# Substitutions in a minibinder against a Pseudomonas response regulator

Target, a Pseudomonas response regulator or one domain of it: MHAYSGSTAAPSIMIVEDEDLLRELLTEAFSEMGVAVSAVATADDGLTAFEKNTAFDLLVTDVRTPGRMNGWDLAKAVYDQRPNVPIIITSGYSAEQHNNELPPSACFVQKPWSLESLCELAKTLLHGS

Starting binder, 78 residues: MSESTRAFLKLVIEKLEEHIEELEGRVENASPEVKEKAEDALEKFARASDSGDFSYDDLFEIVELFRDIERAVDEEEQ

Co-folded model of the target and the binder:
Amino acid sequence: MHAYSGSTAAPSIMIVEDEDLLRELLTEAFSEMGVAVSAVATADDGLTAFEKNTAFDLLVTDVRTPGRMNGWDLAKAVYDQRPNVPIIITSGYSAEQHNNELPPSACFVQKPWSLESLCELAKTLLHGS
Amino acid sequence: MSESTRAFLKLVIEKLEEHIEELEGRVENASPEVKEKAEDALEKFARASDSGDFSYDDLFEIVELFRDIERAVDEEEQ
Repeated sequence: MHAYSGSTAAPSIMIVEDEDLLRELLTEAFSEMGVAVSAVATADDGLTAFEKNTAFDLLVTDVRTPGRMNGWDLAKAVYDQRPNVPIIITSGYSAEQHNNELPPSACFVQKPWSLESLCELAKTLLHGS
Repeated sequence: MSESTRAFLKLVIEKLEEHIEELEGRVENASPEVKEKAEDALEKFARASDSGDFSYDDLFEIVELFRDIERAVDEEEQ
């Protein structure tokens, strides 16, 4: 049994991933790290949550999502308002780097990458923020 | 592995099997390159299933492979 004493909140991550099973697996993996997770299917939904002041300490977004915005658009919007929040942008193809300038707070992770390596990067960025 | 984690992974595997079944029909009309990727992914899934030792990382990799295949099929169908 543990008692709460008004201690610090757990760090939190927003995840944007349109594939349902990947979103579920990512959510579980980060939750096992002790991180609070907010997961959405699209960059449009991510922006809506961000504009509603959903707090997060790290954004992890796939570059490709359905709708009006992609992960680049979301990363820029987050940087413009909260430049100190680190951002991981994931991609399956280098072709998506169509002259996009990364916000200073963002890193781009291109395949091949593993769930373990993504979690290690996220942990590093959460400690540095 | 806890009972809740084991139950979670079983559910993901079940959903993945349904997704693969739907995708196989679409792969039949895809390029030889996409068909080869699909065959490789199916072999990896079958091997993991036969071992009875589905690790979290193995399942994540397999789901990601099928997502990539679906994206490739989508592009060819456009």

The binder's first and third helices cover a hydrophobic patch formed by target Leu21, Leu22, Leu25, Leu26, Trp113 and Leu115. Its rim is mostly acidic, including Glu17, Asp18, Glu24, Glu28 and Asp62, with basic Arg64 and Lys111 nearby.

All structures and binding effects here are predictions, not measurements, and could be wrong. Each design modifies the incumbent, the best design so far, and its substitutions carry forward only if it improves on that incumbent. Substituted residues belong to the binder, and the residues they contact belong to the target.

## K15R + E64R + D68N

Binder Lys15 touches target Leu21 and pairs with Glu24, Glu64 touches Leu22 and pairs with Lys111, and Asp68 grazes Tyr93. Against the incumbent, these substitutions are predicted to leave binding about unchanged.

Arg15 keeps lysine's contacts. Binder Arg64 trades Lys111 for Trp113, while Asn68 meets Tyr93 and hydrogen-bonds to the Gly92 backbone. Gains and losses may cancel, and the starting design stays.

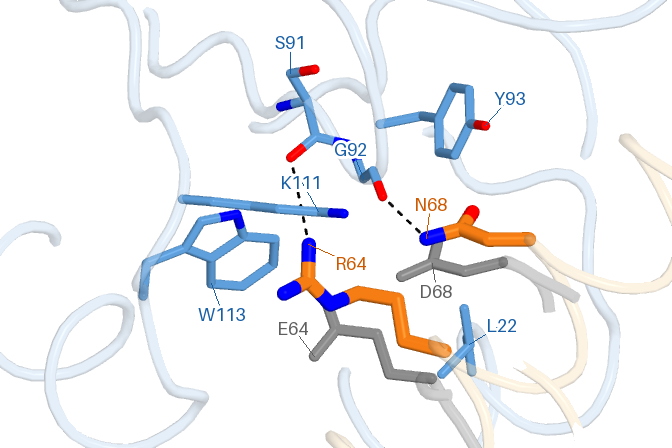
E64R and D68N near target Gly92, Tyr93, Lys111 and Trp113, with old side chains gray, new ones orange and target residues blue. The close-ups each come from a single predicted structure, whose polar contacts are dashed; a bond that most other predictions lack is treated as absent in the text.

## L16M + V63S

Binder Leu16 and Val63 both contact target Leu21, and Val63 also meets Leu22. Given L16M + V63S, the variant is expected to fall far short of the incumbent in binding.

The model cannot place it reliably. Polar serine probably suits the leucine patch poorly, though methionine may contribute.

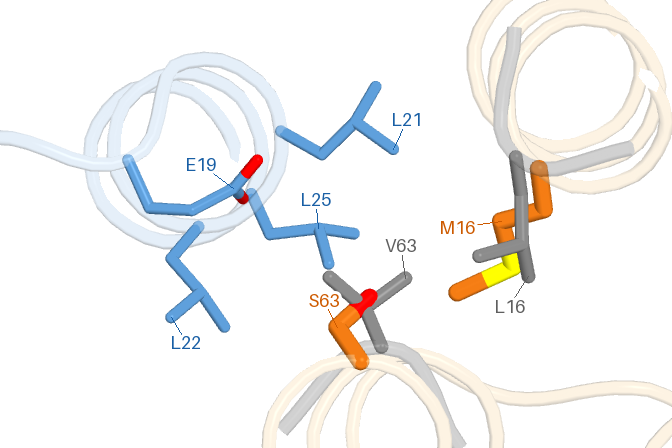
V63S and L16M beside target Leu21, Leu22 and Leu25.

## F8I + R71Y

Binder Phe8 lies across target Glu24, Leu25 and Glu28, while Arg71 forms salt bridges with Asp18 and Asp62. One would expect this variant to bind much more weakly than the incumbent.

Ile8 reaches only Glu28, and Tyr71 just brushes Asp18. Lost ring coverage and lost charge pairing could both matter.

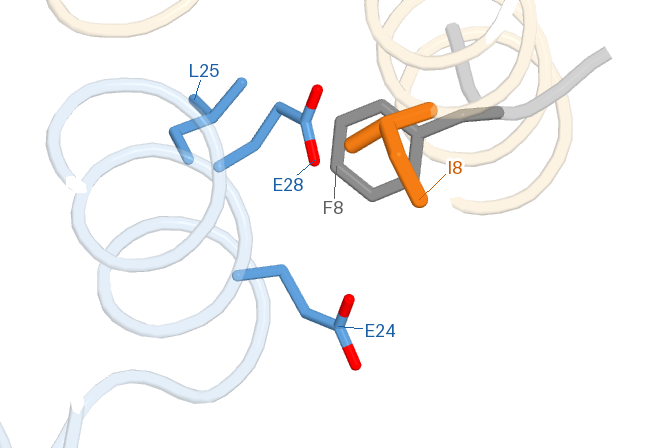
F8I beside target Glu24, Leu25 and Glu28.

## V12L + F60Y

Binder Val12 contacts target Leu21 and Leu25, and Phe60 nestles among Leu22, Leu25, Leu26, Trp113 and Leu115. Modelled with the target, this variant is seemingly a weaker binder than the incumbent.

Leu12 exchanges Leu21 for Glu24, and Tyr60 retains only Leu22 and Trp113. The added hydroxyl may be awkward in such nonpolar surroundings.

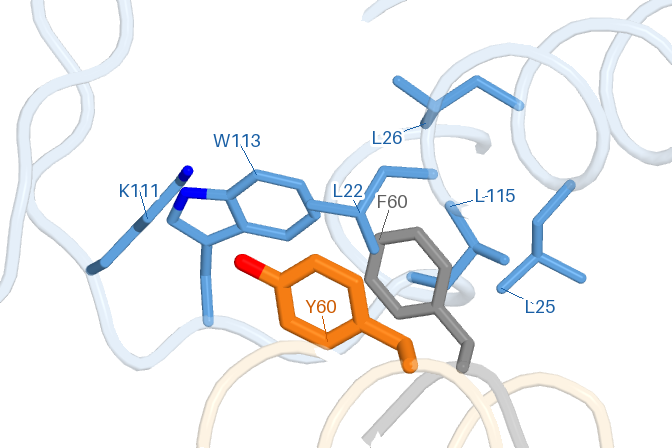
F60Y among target Leu22, Leu25, Leu26, Trp113 and Leu115.

## K15W + V63I

Binder Lys15 pairs with target Glu24, and Val63 sits against Leu21 and Leu22. According to the model, K15W + V63I sharply decreases binding.

No dependable complex emerges, so contacts offer no explanation. Tryptophan cannot form the salt bridge, and even isoleucine's extra carbon might crowd the interface.

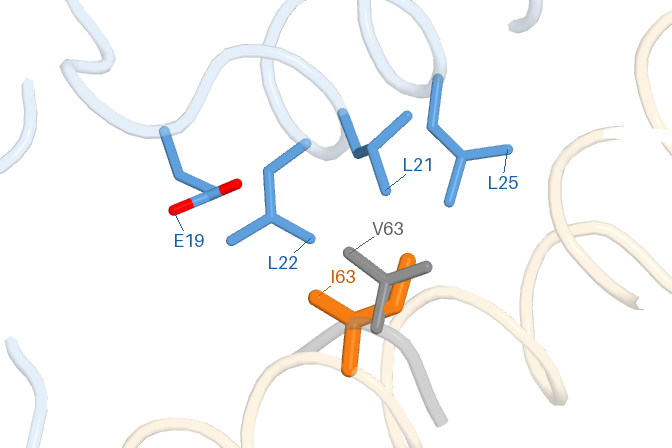
V63I beside target Leu21, Leu22 and Leu25.

## T5Y + V12A

Binder Thr5 skims target Glu32, while Val12 covers Leu21 and Leu25. Against the incumbent, this pair is predicted to make a much poorer binder.

Its position on the target is uncertain. Alanine may leave the leucines uncovered, or bulky tyrosine may interfere at the edge.

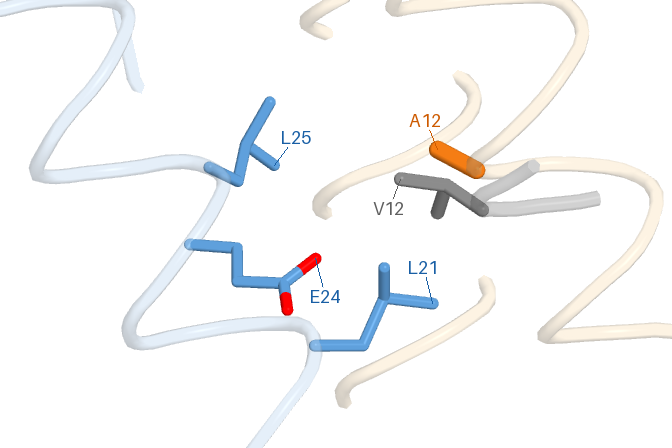
V12A beside target Leu21, Glu24 and Leu25.

## L9A + V63A

Binder Leu9 lightly touches target Leu25, and Val63 spans Leu21 and Leu22. Given these alanines, the variant is expected to fall short of the incumbent in binding.

Ala9 has no lasting contact, and Ala63 keeps only Leu22. Smaller side chains probably fill the interface less completely.

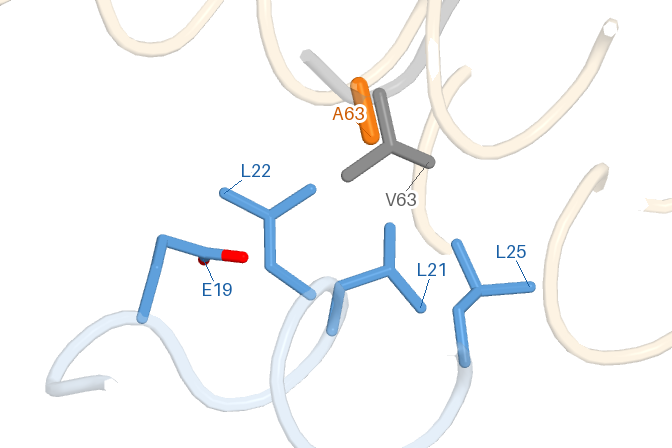
V63A near target Leu21, Leu22 and Leu25.

## V63F + R67M

Binder Val63 rests on target Leu21 and Leu22, while Arg67 pairs with Glu17 and Asp62. One would expect this variant to bind far more weakly than the incumbent.

The model finds no convincing arrangement. Phenylalanine may be too large, and methionine offers the acids no positive charge.

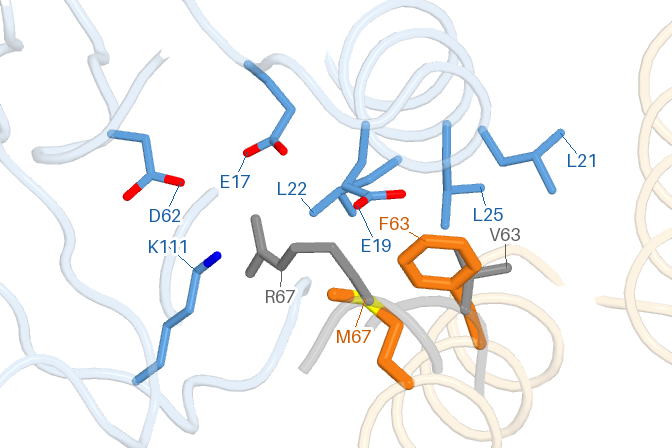
R67M and V63F near target Glu17, Leu21, Leu22 and Asp62.

## L59M + E64G

Binder Leu59 contacts target Leu25, and Glu64 meets Leu22 and Lys111. The modelled variant is seemingly a much weaker binder than the incumbent.

Its binding mode is unresolved. Glycine removes a contacting side chain and tends to destabilize helices, a plausible cause that cannot be separated from L59M.

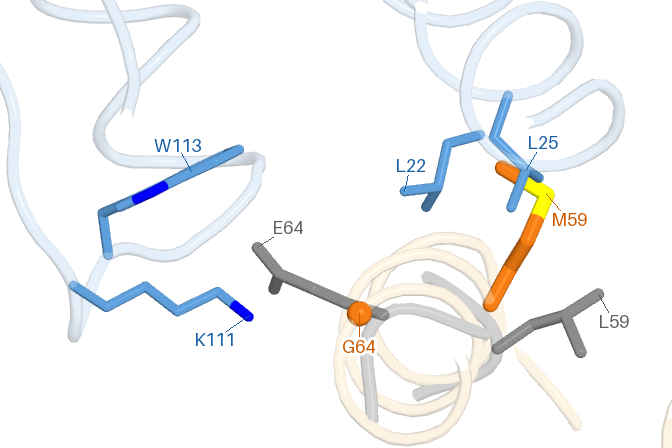
E64G and L59M, laid onto the earlier design's pose, near target Leu22, Leu25 and Lys111.

## K15H + F60Y + E64Q

Binder Lys15 and Glu64 pair with target Glu24 and Lys111 respectively, while Phe60 fills the hydrophobic center. According to the model, these substitutions decrease binding.

Both salt bridges disappear, and Tyr60 loses Leu25 and Trp113. Tyrosine again makes fewer contacts than phenylalanine, although neither design tests it alone.

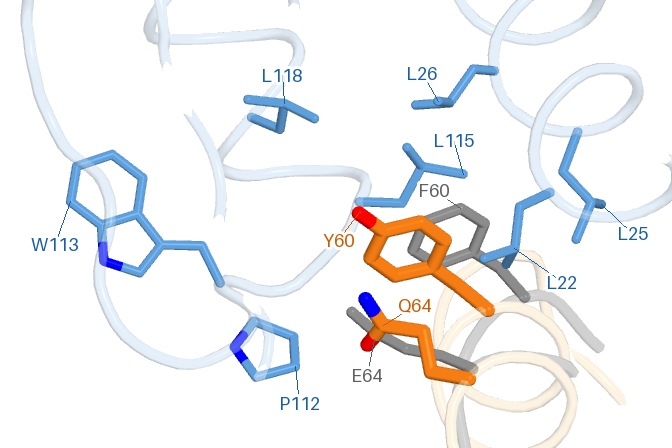
F60Y and E64Q near target Leu22, Leu26, Trp113 and Leu115.

## T5N + V12P

Binder Thr5 sits loosely by target Glu32, and Val12 touches Leu21 and Leu25. Against the incumbent, T5N + V12P is predicted to yield a far poorer binder.

Asn5 makes no persistent contact, and Pro12 keeps only Leu21. Binder Phe8 also loses Glu24 and Leu25, suggesting that proline distorts the first helix.

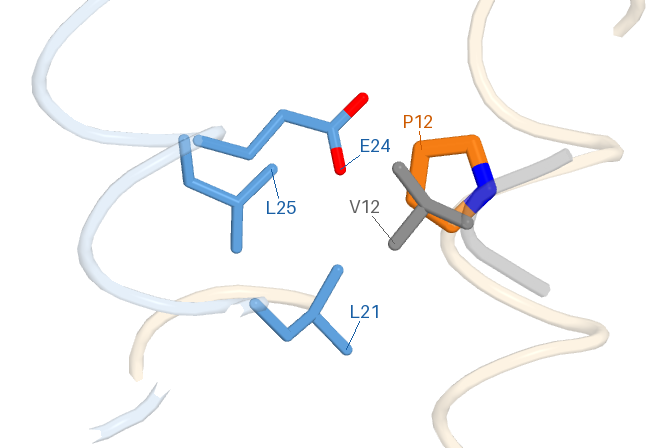
V12P beside target Leu21, Glu24 and Leu25.

## D57E + E64L

Binder Asp57 lies near the like-charged target Glu116, and Glu64 contacts Leu22 and Lys111. Given D57E + E64L, the variant is expected to surpass the incumbent in binding.

Glu57 reaches Leu115 and Glu116 and hydrogen-bonds to the Glu116 backbone, although the like charges remain close. Leu64 gives up the salt bridge but contacts Leu22 and Trp113. Longer reach and added hydrophobic surface may each help. This design becomes the incumbent.

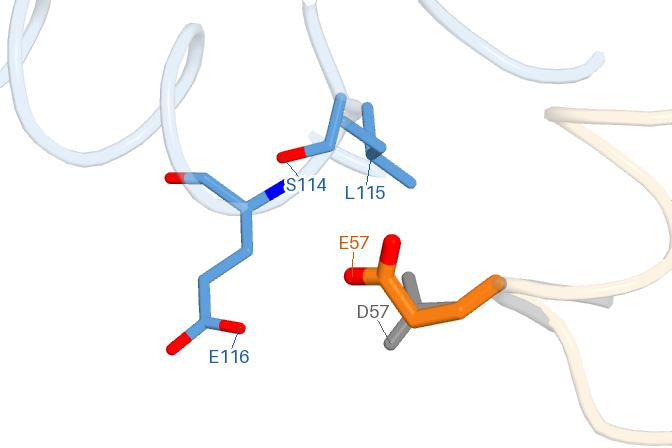
D57E beside target Ser114, Leu115 and Glu116.

## S4R + K15R + E61Q

In the new incumbent, binder Ser4 and Glu61 have no stable partners, and Lys15 touches only target Leu21. One would expect this variant to bind more tightly than the incumbent.

Arg4 forms salt bridges with Glu28 and Glu32, Arg15 pairs with Glu24, and Gln61 hydrogen-bonds to the Trp113 backbone. Added positive charge plausibly suits the acidic rim, but K15R also appeared in the first design without a net gain, so no single substitution earns the credit. All three carry forward into the next incumbent.

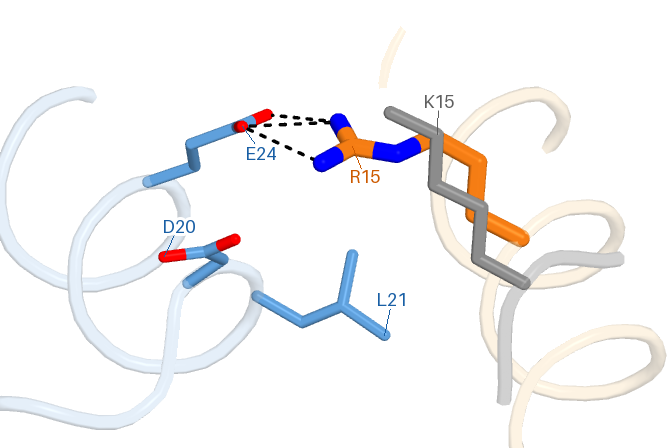
K15R beside target Asp20, Leu21 and Glu24.

## Y56H + R67E

Binder Tyr56 contacts target Leu25, Glu28, Ala29 and Leu115, with hydrogen bonds to the Leu25 and Ala29 backbones. Arg67 pairs with Glu17 and Asp62. In the modelled complex, this variant is seemingly a weaker binder than the incumbent.

His56 preserves the packing but loses the Ala29 hydrogen bond. Glu67 faces Glu17, Asp18 and Asp62, so repulsion is a likely contributor.

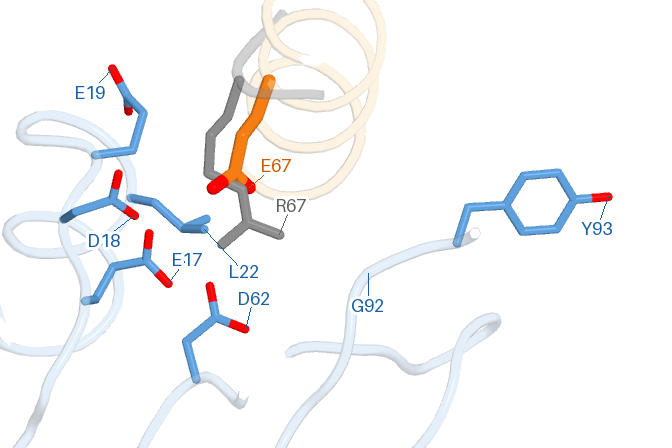
R67E near target Glu17, Asp18 and Asp62.

## K37I + E57G + R71N

Binder Lys37 has no regular partner, Glu57 hydrogen-bonds to the backbone of target Leu115 and Glu116, and Arg71 pairs with Asp18 and Asp62. According to the model, these substitutions greatly decrease binding.

Ile37 stays uninvolved, Gly57 scarcely reaches Leu115, and Asn71 only grazes target Arg64. Losing anchors at both ends of the third helix probably explains the drop.

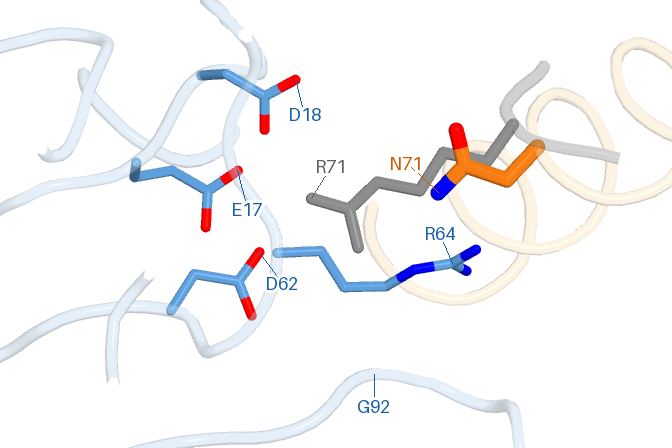
R71N near target Asp18, Asp62 and Arg64.

## R15Q + L59Q + V63R

Binder Arg15 pairs with target Glu24, Leu59 now only brushes Leu25, and Val63 contacts Leu21, Leu22 and Leu25. Against the incumbent, this combination is predicted to give a much poorer binder.

No trustworthy placement results. Burying a long, charged arginine among leucines is probably costly, and the glutamines remove a charge and a hydrophobic side chain.

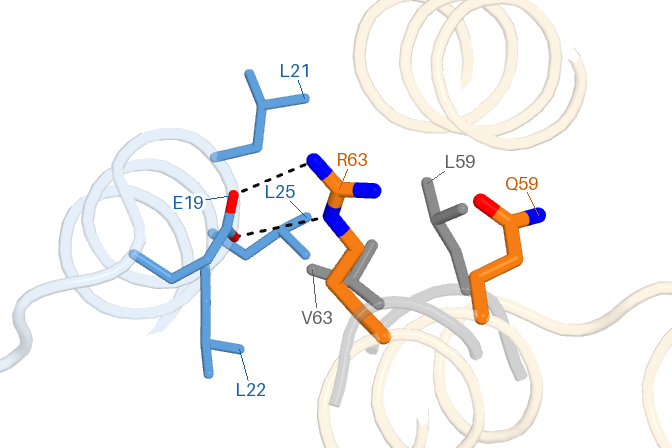
V63R and L59Q beside target Leu21, Leu22 and Leu25.

## D40E + D68S + R71H

Binder Asp40 has no consistent partner, Asp68 now touches target Tyr93 and pairs with Lys111, and Arg71 bridges Asp18 and Asp62. Given these substitutions, the variant is expected to fall far short of the incumbent in binding.

Glu40 adds no contact, Ser68 only skims its partners, and His71 turns to Tyr93. The salt bridges vanish. Like tyrosine and asparagine, histidine seems unable to supply arginine's reach and charge.

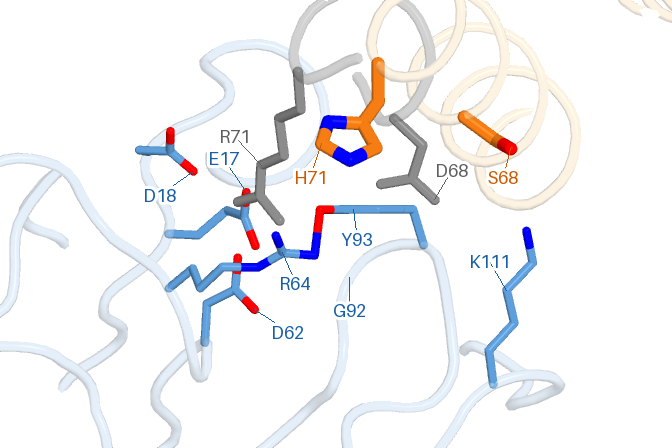
R71H and D68S near target Asp18, Asp62, Tyr93 and Lys111.

## K37A + Y56A + D68S

Binder Lys37 is unengaged, Tyr56 spans target Leu25, Glu28, Ala29 and Leu115, and Asp68 meets Tyr93 and Lys111. One would expect this variant to bind much more weakly than the incumbent.

Ala56 keeps only faint contact with Leu25 and Leu115, while Ala37 and Ser68 hold no partners. Losing the aromatic ring and the Lys111 salt bridge probably both count.

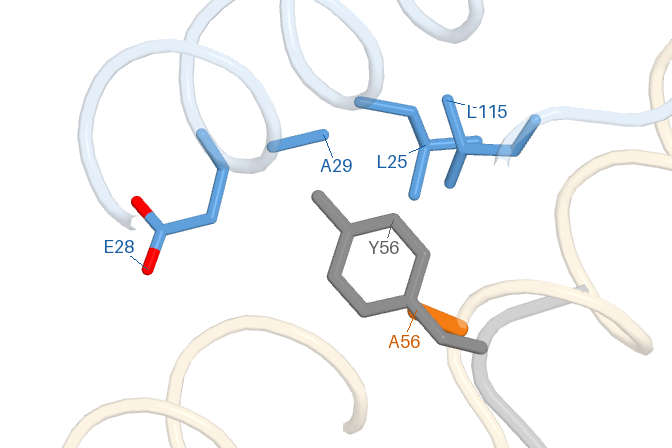
Y56A near target Leu25, Glu28, Ala29 and Leu115.

## The final design

The best design overall carries S4R + K15R + D57E + E61Q + E64L. It has a confidently modelled interface and is predicted to bind far better than the start.

Final binder: MSERTRAFLKLVIERLEEHIEELEGRVENASPEVKEKAEDALEKFARASDSGDFSYEDLFQIVLLFRDIERAVDEEEQ

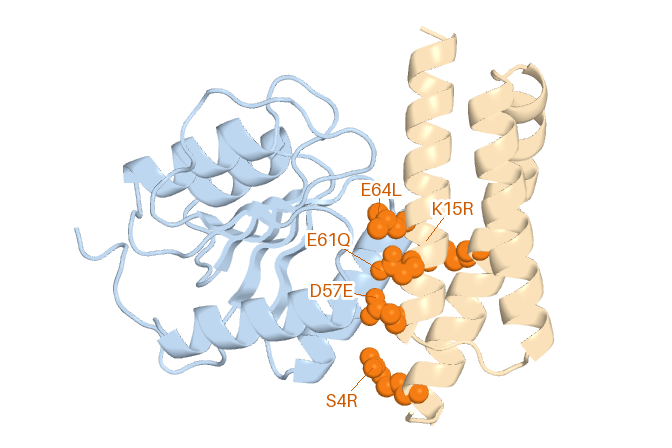
The whole final complex, with the target pale blue, the binder pale orange and side chains that differ from the start as orange spheres.

## What this target wants

Because substitutions came in groups, preferences at single positions are inferences. Over the target's leucine patch, the predictions favor closely fitted hydrophobic binder residues: aromatic Phe8, Tyr56 and Phe60, compact Val12 and Val63, and leucines at 16 and 64. Every design that replaces Val63, whether with a smaller, larger or polar residue, is predicted to bind less well.

Around the rim, the predictions favor binder arginines facing target acids: Arg4 at Glu28 and Glu32, Arg15 at Glu24, Arg67 at Glu17 and Asp62, and Arg71 at Asp18 and Asp62. Binder Asp68 and Glu75 complement target Lys111 and Arg64, while Glu57 and Gln61 reach the target backbone from Trp113 to Glu116.

The predictions argue against removing the positive charge at binder positions 67 or 71, shrinking the aromatic residues, adding polar groups to the hydrophobic center, and placing proline or glycine within the contacting helices.